Side-chain changes in a minibinder against a Crocosphaera watsonii TPR repeat

The site posed a problem of mixed chemistry: its helices exposed tyrosine rings and aliphatic side chains among charged and amide groups, so a binder had to cover nonpolar surface while accommodating polar neighbours. The target was a TPR repeat protein (FOG: TPR repeat) from Crocosphaera watsonii, possibly one domain of it.

Target sequence: MGLGLNYHEMQQSSTALEYYQEALPIAQQSGDRRVVGAALNNMGASYQSLGQYQEALTYYERALPITQQVDKPADIAKTLNNIGEINSIIGEQDNALQYYQEALYMAQKVGDPLLEQKILNNIAQIGD

Starting binder, 63 residues: SSRREDEAEEEALRREYLRIIKELIDVQQGGDPGDPETRRRIAELFAELARVLRRLREVARRR

Here is the predicted structure of the unmutated complex.
């Protein structure tokens, strides 16, 4: 179900996960909160690609407050949308809609039409 | 002295690793994921990360 990836894509996701796992303590020691937030979000995305949805959600939820502290609305929107996607996959459709609606608000504030369209597509698929 | 040289090399490698990670994040945020040039740049950055991480782990083991 969550493993629609071919073998090469699964290896690349595992390899990317290793690099971001190593980046976390380095970024924390340097005080670079933007990198900490991005690494956590990308680790979440890697776990999602591997079909490990509980791990993905854990990392996205860790990323969200850090991306909010950095105050980059595009990053906030992407992390919120990713949390929405996981909630949709695990059957929590009301939660997914709430996260998507907040992500959409942020994407519209940025003026990022590709991100906005992705979120709108996700909202349209709720209940499918 | 040798210990100090290993610690300095490890710190330099950590800085290099972080620099490459920052570039990877910027490319992923600013690039079109469907663009072949963006995908090639990401692959190059992963190759650099692999090389630096291997060196970092080798130096860290000596401590």
């Amino acid at each position: 179900m969550g493993l629609g990836l071919n073998y090469h894509e699964m290896q690349q996701s595992s390899t990317a996960l290793e690099y971001y796992q190593e980046a976390l303590p380095i970024a924390q020691q340097s005080g670079d909160r933007r990198v900490v937030g991005a690494a956590l979000n990308n680790m979440g995305a890697s776990y999602q690609s591997l079909g490990q949805y509980q791990e993905a959600l854990t990392y996205y939820e860790r990323a969200l407050p850090i991306t909010q502290q950095v105050d980059k609305p595009a990053d906030i929107a992407k992390t919120l949308n990713n949390i929405g996607e996981i909630n949709s996959i695990i059957g929590e459709q009301d939660n997914a809609l709430q996260y998507y609606q907040e992500a959409l608000y942020m994407a519209q504030k940025v003026g990022d039409p590709l991100l906005e369209q992705k979120i709108l597509n996700n909202i349209a698929q709720i209940g499918d | 002295s040798s210990r100090r040289e290993d610690e300095a090399e490890e710190e330099a490698l950590r800085r290099e690793y972080l620099r490459i990670i920052k570039e990877l994040i910027d490319v992923q945020q600013g690039g079109d994921p469907g663009d072949p040039e963006t995908r090639r740049r990401i692959a190059e950055l992963f190759a650099e990360l692999a090389r630096v991480l291997r060196r970092l782990r080798e130096v860290a083991r000596r401590r």

All structures and binding effects here were computed, and none was measured. Two binder helices faced the target. Each design was made from, and compared with, the best so far, called the parent sequence.

Design 1. D26W+Q29D changed helix 1, where Asp26 formed a salt bridge with target Arg34 and Gln29 hydrogen-bonded to target Asp75. The model suggested far lower affinity, and the parent sequence stayed. No reliable binding geometry emerged. Removing the bridge and placing a carboxylate near target Asp75 may both have hurt.

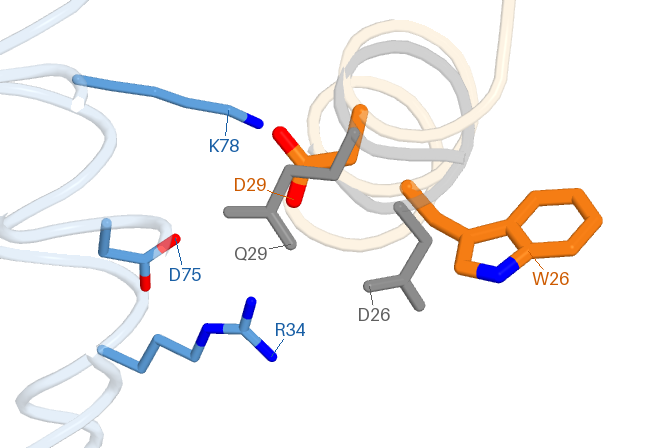
D26W+Q29D near target Arg34, Asp75 and Lys78, with old side chains gray, new ones orange and target residues blue. Here and below, any dashes link polar atoms that lie close in one sampled model; a bond that most other predictions lack is treated as absent in the text.

Design 2. R14E+I21Q replaced Arg14, which lay against target Ile26, and Ile21, which met target Tyr20 and Ala23, both in helix 1. The binder was now predicted to bind far less readily and was dropped. Its placement was uncertain, perhaps because glutamine brought an amide into a nonpolar contact, though neither change was isolated.

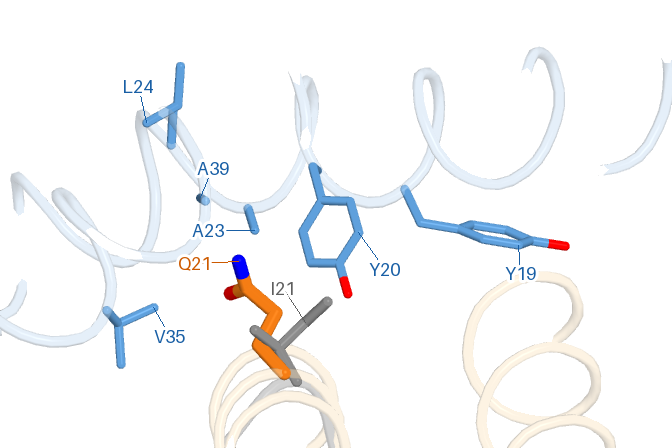
I21Q laid onto the earlier pose, near target Tyr19, Tyr20 and Ala23.

Design 3. L49V shortened a helix 2 leucine that touched target Tyr19. Per the model, it enhanced recognition, and it entered the parent sequence. Valine still touched that ring, while binder Tyr17 lost contact with target Ile26. The contacts did not explain the gain, although reduced crowding was plausible.

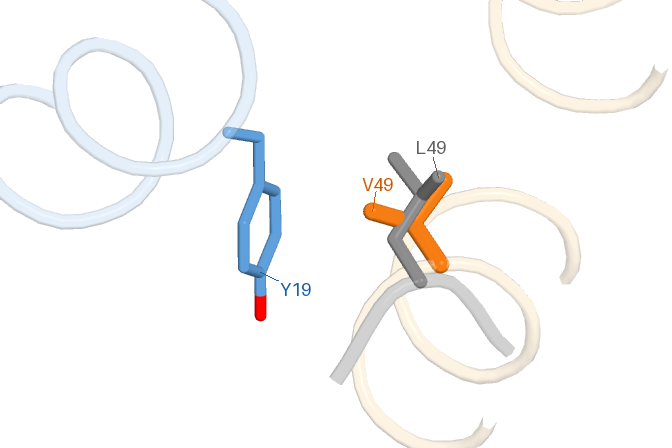
L49V beside target Tyr19.

Design 4. I21L+F46D altered Ile21, against target Tyr20 and Ala23, and helix 2 Phe46, against target Tyr19. These interface changes strongly disfavored predicted binding and were discarded. The complex could not be modelled with confidence. Burying a charge in place of a phenyl ring seemed the likelier cost, but leucine's different branching could have contributed.

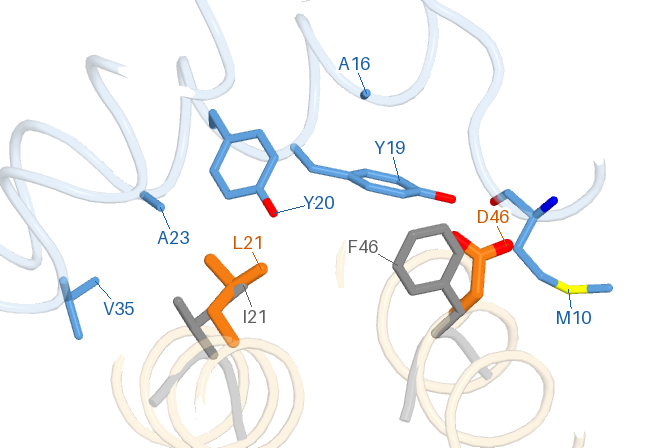
I21L+F46D near target Ala16, Tyr19, Tyr20 and Ala23.

Design 5. V49A further trimmed the side chain touching target Tyr19. In computed standing it outperformed the parent sequence, which it replaced. Ala49 kept the contact; binder Tyr17 gained packing against target Tyr19 and Ile26, and binder Leu24 reached target Tyr20. Salt bridges to target Arg34 and Glu18 disappeared. A small, helix-favoring residue probably let the nonpolar surfaces settle together.

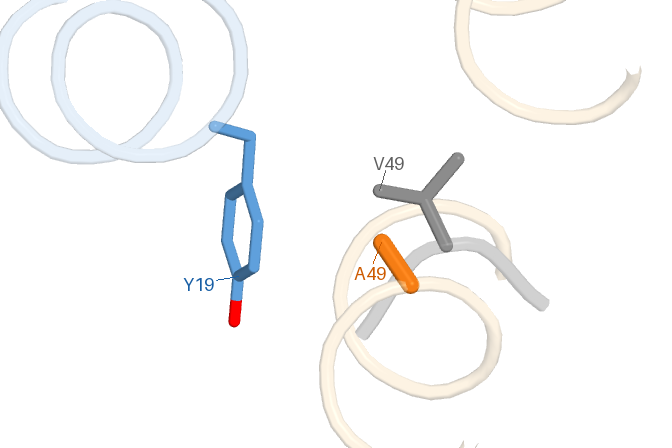
V49A beside target Tyr19.

Design 6. I21V removed one carbon from an isoleucine that now spanned target Tyr19, Tyr20 and Ala23. I called it a loser for predicted binding and kept the parent sequence. Valine retained the latter two contacts but missed target Tyr19, suggesting that isoleucine's reach mattered.

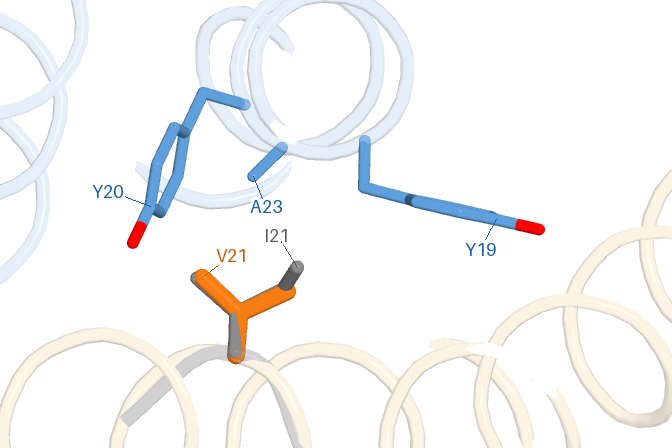
I21V beside target Tyr19, Tyr20 and Ala23.

Design 7. F46P replaced the phenylalanine that covered target Gln12, Thr15, Ala16 and Tyr19 and made a backbone hydrogen bond to that tyrosine. The model suggested much lower affinity, so the change was rejected. Pro46 kept only the hydrogen bond. Lost packing and helix strain probably outweighed the returning salt bridges to target Arg34 and Glu18.

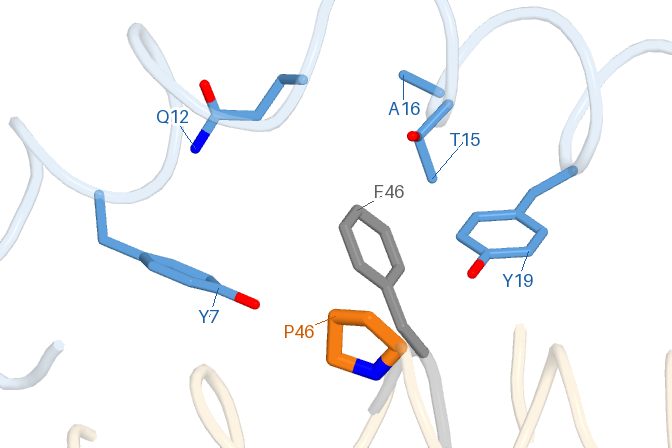
F46P near target Gln12, Thr15, Ala16 and Tyr19.

Design 8. F46M+A50L exchanged the same ring for a flexible chain and enlarged Ala50, a helix 2 neighbour of target Tyr19. This binder was expected to bind much less readily and was set aside. Both new residues touched the tyrosine, but Met46 missed target Gln12, Thr15 and Ala16, and helix 1 lost some packing on target Tyr19 and Tyr20. Poorer coverage, crowding by leucine, or both could have been responsible.

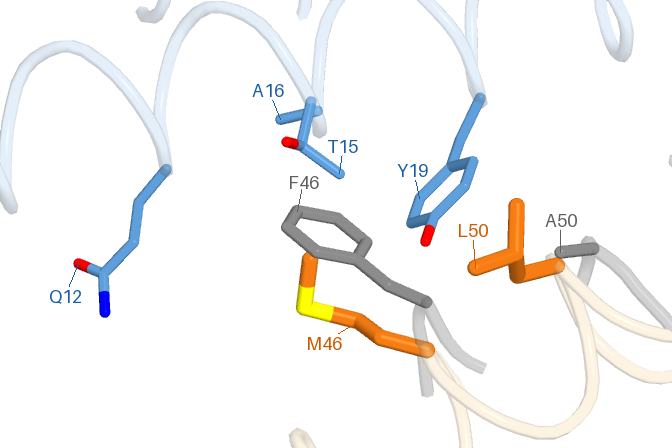
F46M+A50L near target Gln12, Thr15, Ala16 and Tyr19.

Design 9. Y17E+R57K changed both helices. Binder Tyr17 had hydrogen-bonded to the backbone of target Tyr19 and rested against target Tyr19, Glu22, Ala23 and Ile26; binder Arg57 had paired with that glutamate. Per the model, recognition was severely impaired, and the parent sequence stood. Glu17 still contacted target Tyr19 and Ile26 but sat near target Glu22, probably repelling it, while Lys57 found no lasting partner.

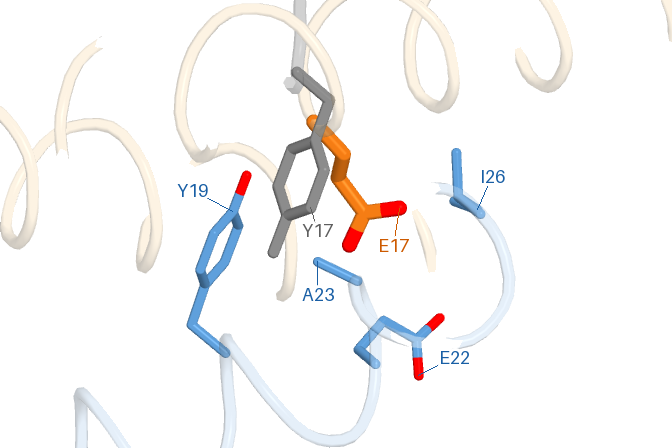
Y17E near target Tyr19, Glu22, Ala23 and Ile26.

Design 10. A49D+L53I changed two helix 2 residues touching target Tyr19, with Leu53 also meeting target Glu22. The pair strongly disfavored modelled binding and was dropped. No dependable pose was found. Aspartate plausibly suited the aromatic contact poorly, and isoleucine's branching may have added strain.

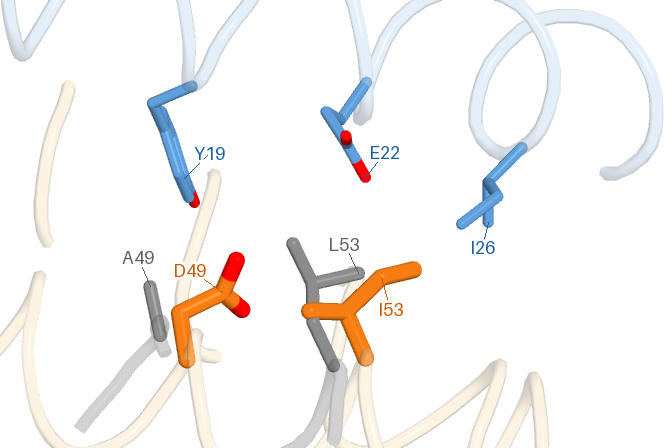
A49D+L53I near target Tyr19, Glu22 and Ile26.

Design 11. I42V+L56P altered helix 2, where Ile42 touched target Gln12 and Leu56 only grazed target Ile26. In the prediction it fell far below the parent sequence, which stayed. Val42 kept its contact and Pro56 made no persistent one. So small a contact difference pointed to proline disrupting the helix, though this was not tested separately.

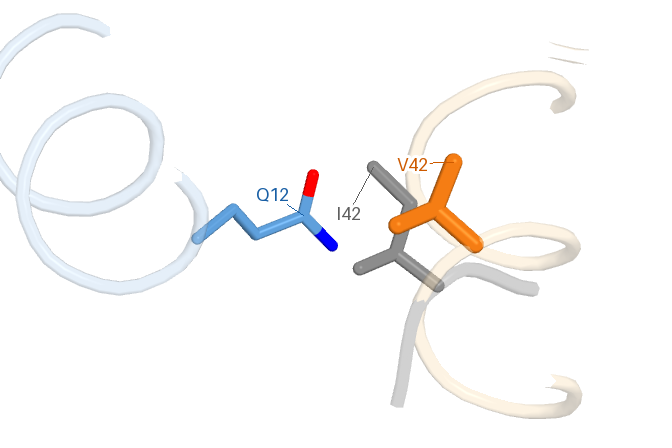
I42V beside target Gln12.

Design 12. F46I put a branched aliphatic group in place of the ring covering target Gln12, Thr15, Ala16 and Tyr19. I judged it a heavy loss for predicted binding, and it was not kept. Ile46 touched the last three but lost target Gln12 and the backbone hydrogen bond. Hydrophobicity alone apparently could not replace phenylalanine's size and flat shape.

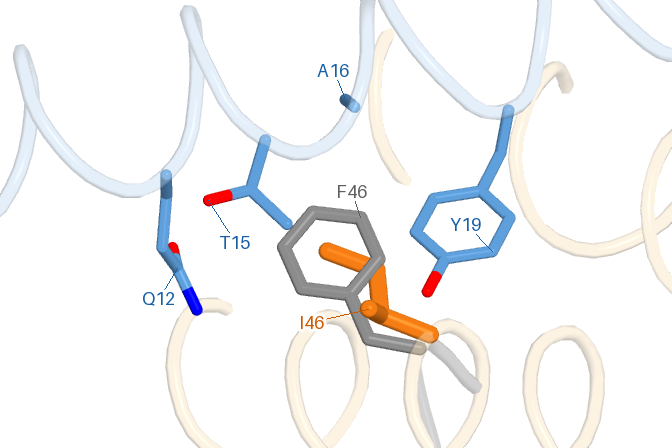
F46I near target Gln12, Thr15, Ala16 and Tyr19.

Design 13. L18V+L24M changed helix 1 at Leu18, against target Ile26 and Ala27, and Leu24, against target Tyr20. The model suggested far lower affinity, and neither change was retained. Val18 reached only target Ile26, Met24 merely brushed target Tyr20, and binder Gln29 lost its hydrogen bond to target Asn42. Packing had probably loosened along the helix.

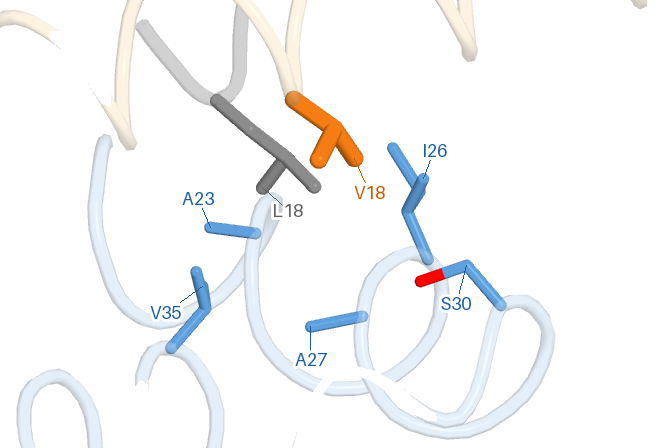
L18V near target Ile26, Ala27 and Val35.

Design 14. L18V+A49P again shortened the leucine against target Ile26 and Ala27, and also replaced the alanine against target Tyr19. The binder was predicted to bind far less readily and was discarded. Val18 again missed target Ala27. Pro49 kept its contact, but binder Leu24 and Gln28 lost packing on target Tyr20. Shorter reach and a distorted helix were both plausible causes.

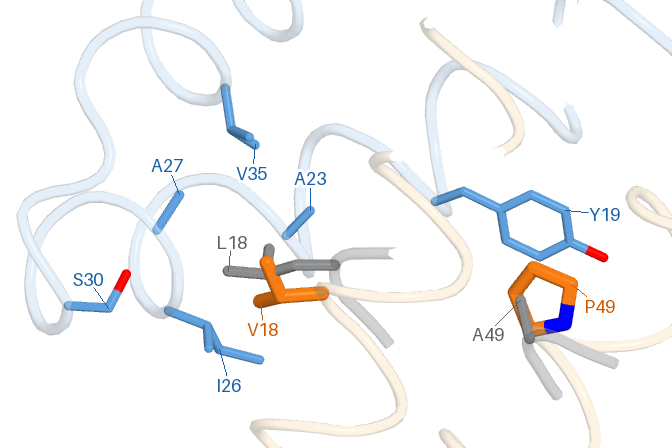
L18V+A49P near target Tyr19, Ile26 and Ala27.

Design 15. F46S+L53F removed the ring covering target Gln12, Thr15, Ala16 and Tyr19, and added one where leucine met target Tyr19 and Glu22. Per the model, recognition suffered greatly, so the parent sequence remained. The binder could not be placed reliably. Serine was presumably too small and polar for the patch, and the new ring may have crowded its own site.

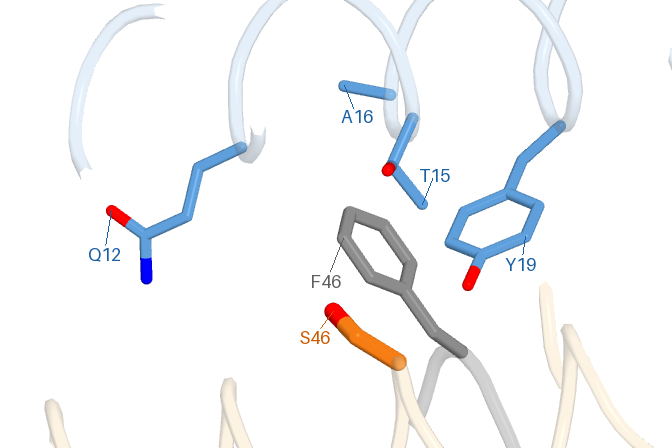
F46S near target Gln12, Thr15, Ala16 and Tyr19.

Design 16. L18D+K22A replaced Leu18, against target Ile26 and Ala27, and helix 1 Lys22, which bridged to target Asp32 and touched target Val35. Together they strongly disfavored computed binding and were rejected. The binder adopted a different pose, with neither new residue in stable contact. Charge at a nonpolar patch and the missing salt bridge may both have displaced it.

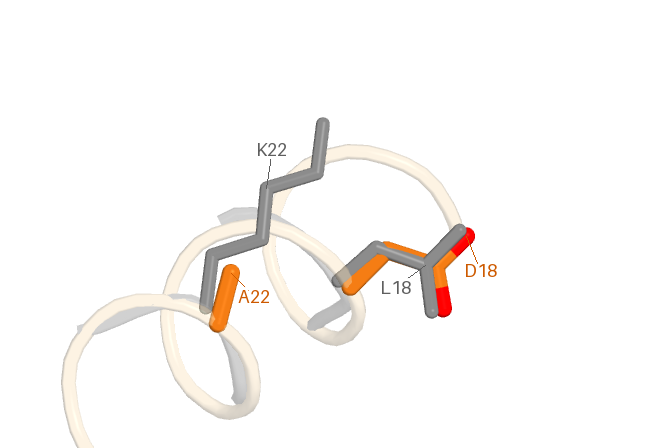
L18D+K22A with the old binder laid onto the new pose and no target residue close enough to draw.

Design 17. I25A+R39D changed helix 1 Ile25, against target Tyr20 and Ala38, and helix 2 Arg39, which met target Gln12 through packing and a backbone hydrogen bond. The pair outperformed the parent sequence in the prediction and was carried forward. Ala25 kept both contacts and added backbone hydrogen bonds to target Tyr20 and Asn42, while Asp39 hydrogen-bonded to target Gln12. Binder Leu18 gained target Val35, and binder Lys22 lost its salt bridge. Closer helix approach or better polar pairing might have helped; neither change was tested alone.

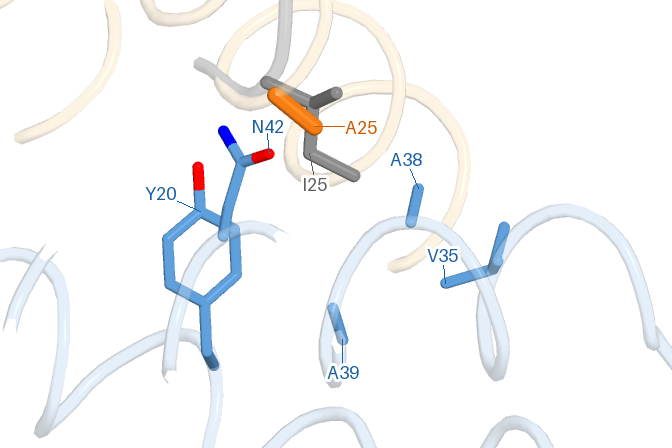
I25A near target Tyr20, Ala38 and Asn42.

Design 17 was the best overall. It carried I25A+R39D+L49A relative to the start, was predicted to bind far better, and had a confidently modelled interface.

Final sequence: SSRREDEAEEEALRREYLRIIKELADVQQGGDPGDPETDRRIAELFAEAARVLRRLREVARRR

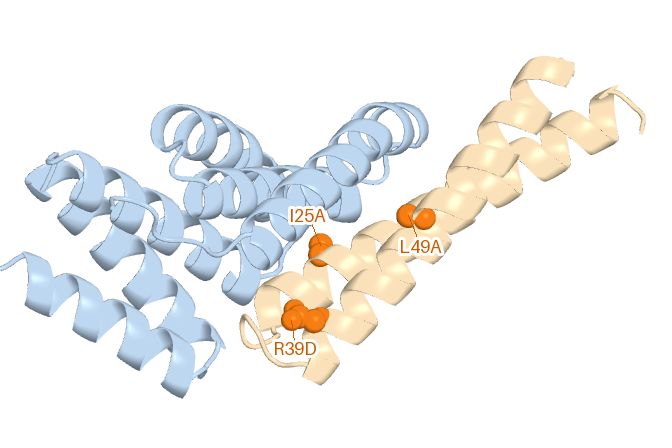
The final complex, with the target pale blue, the binder pale orange and side chains differing from the start as orange spheres.

The predictions favored close nonpolar packing around target Tyr19, Tyr20, Ala23 and Ile26. Single changes gave the firmest guidance for the binder: phenylalanine at 46, isoleucine's reach at 21, and a small alanine at 49. Paired changes supported, less directly, binder Tyr17, leucines at 18, 24 and 53, alanines at 25 and 50, and Asp39 facing target Gln12. Salt bridges to target Glu18, Asp32 and Arg34 appeared expendable, since improved designs lost them. The predictions disfavored designs that put proline in helix 2, polar or charged groups in the nonpolar contacts, or a carboxylate beside target Glu22 or Asp75.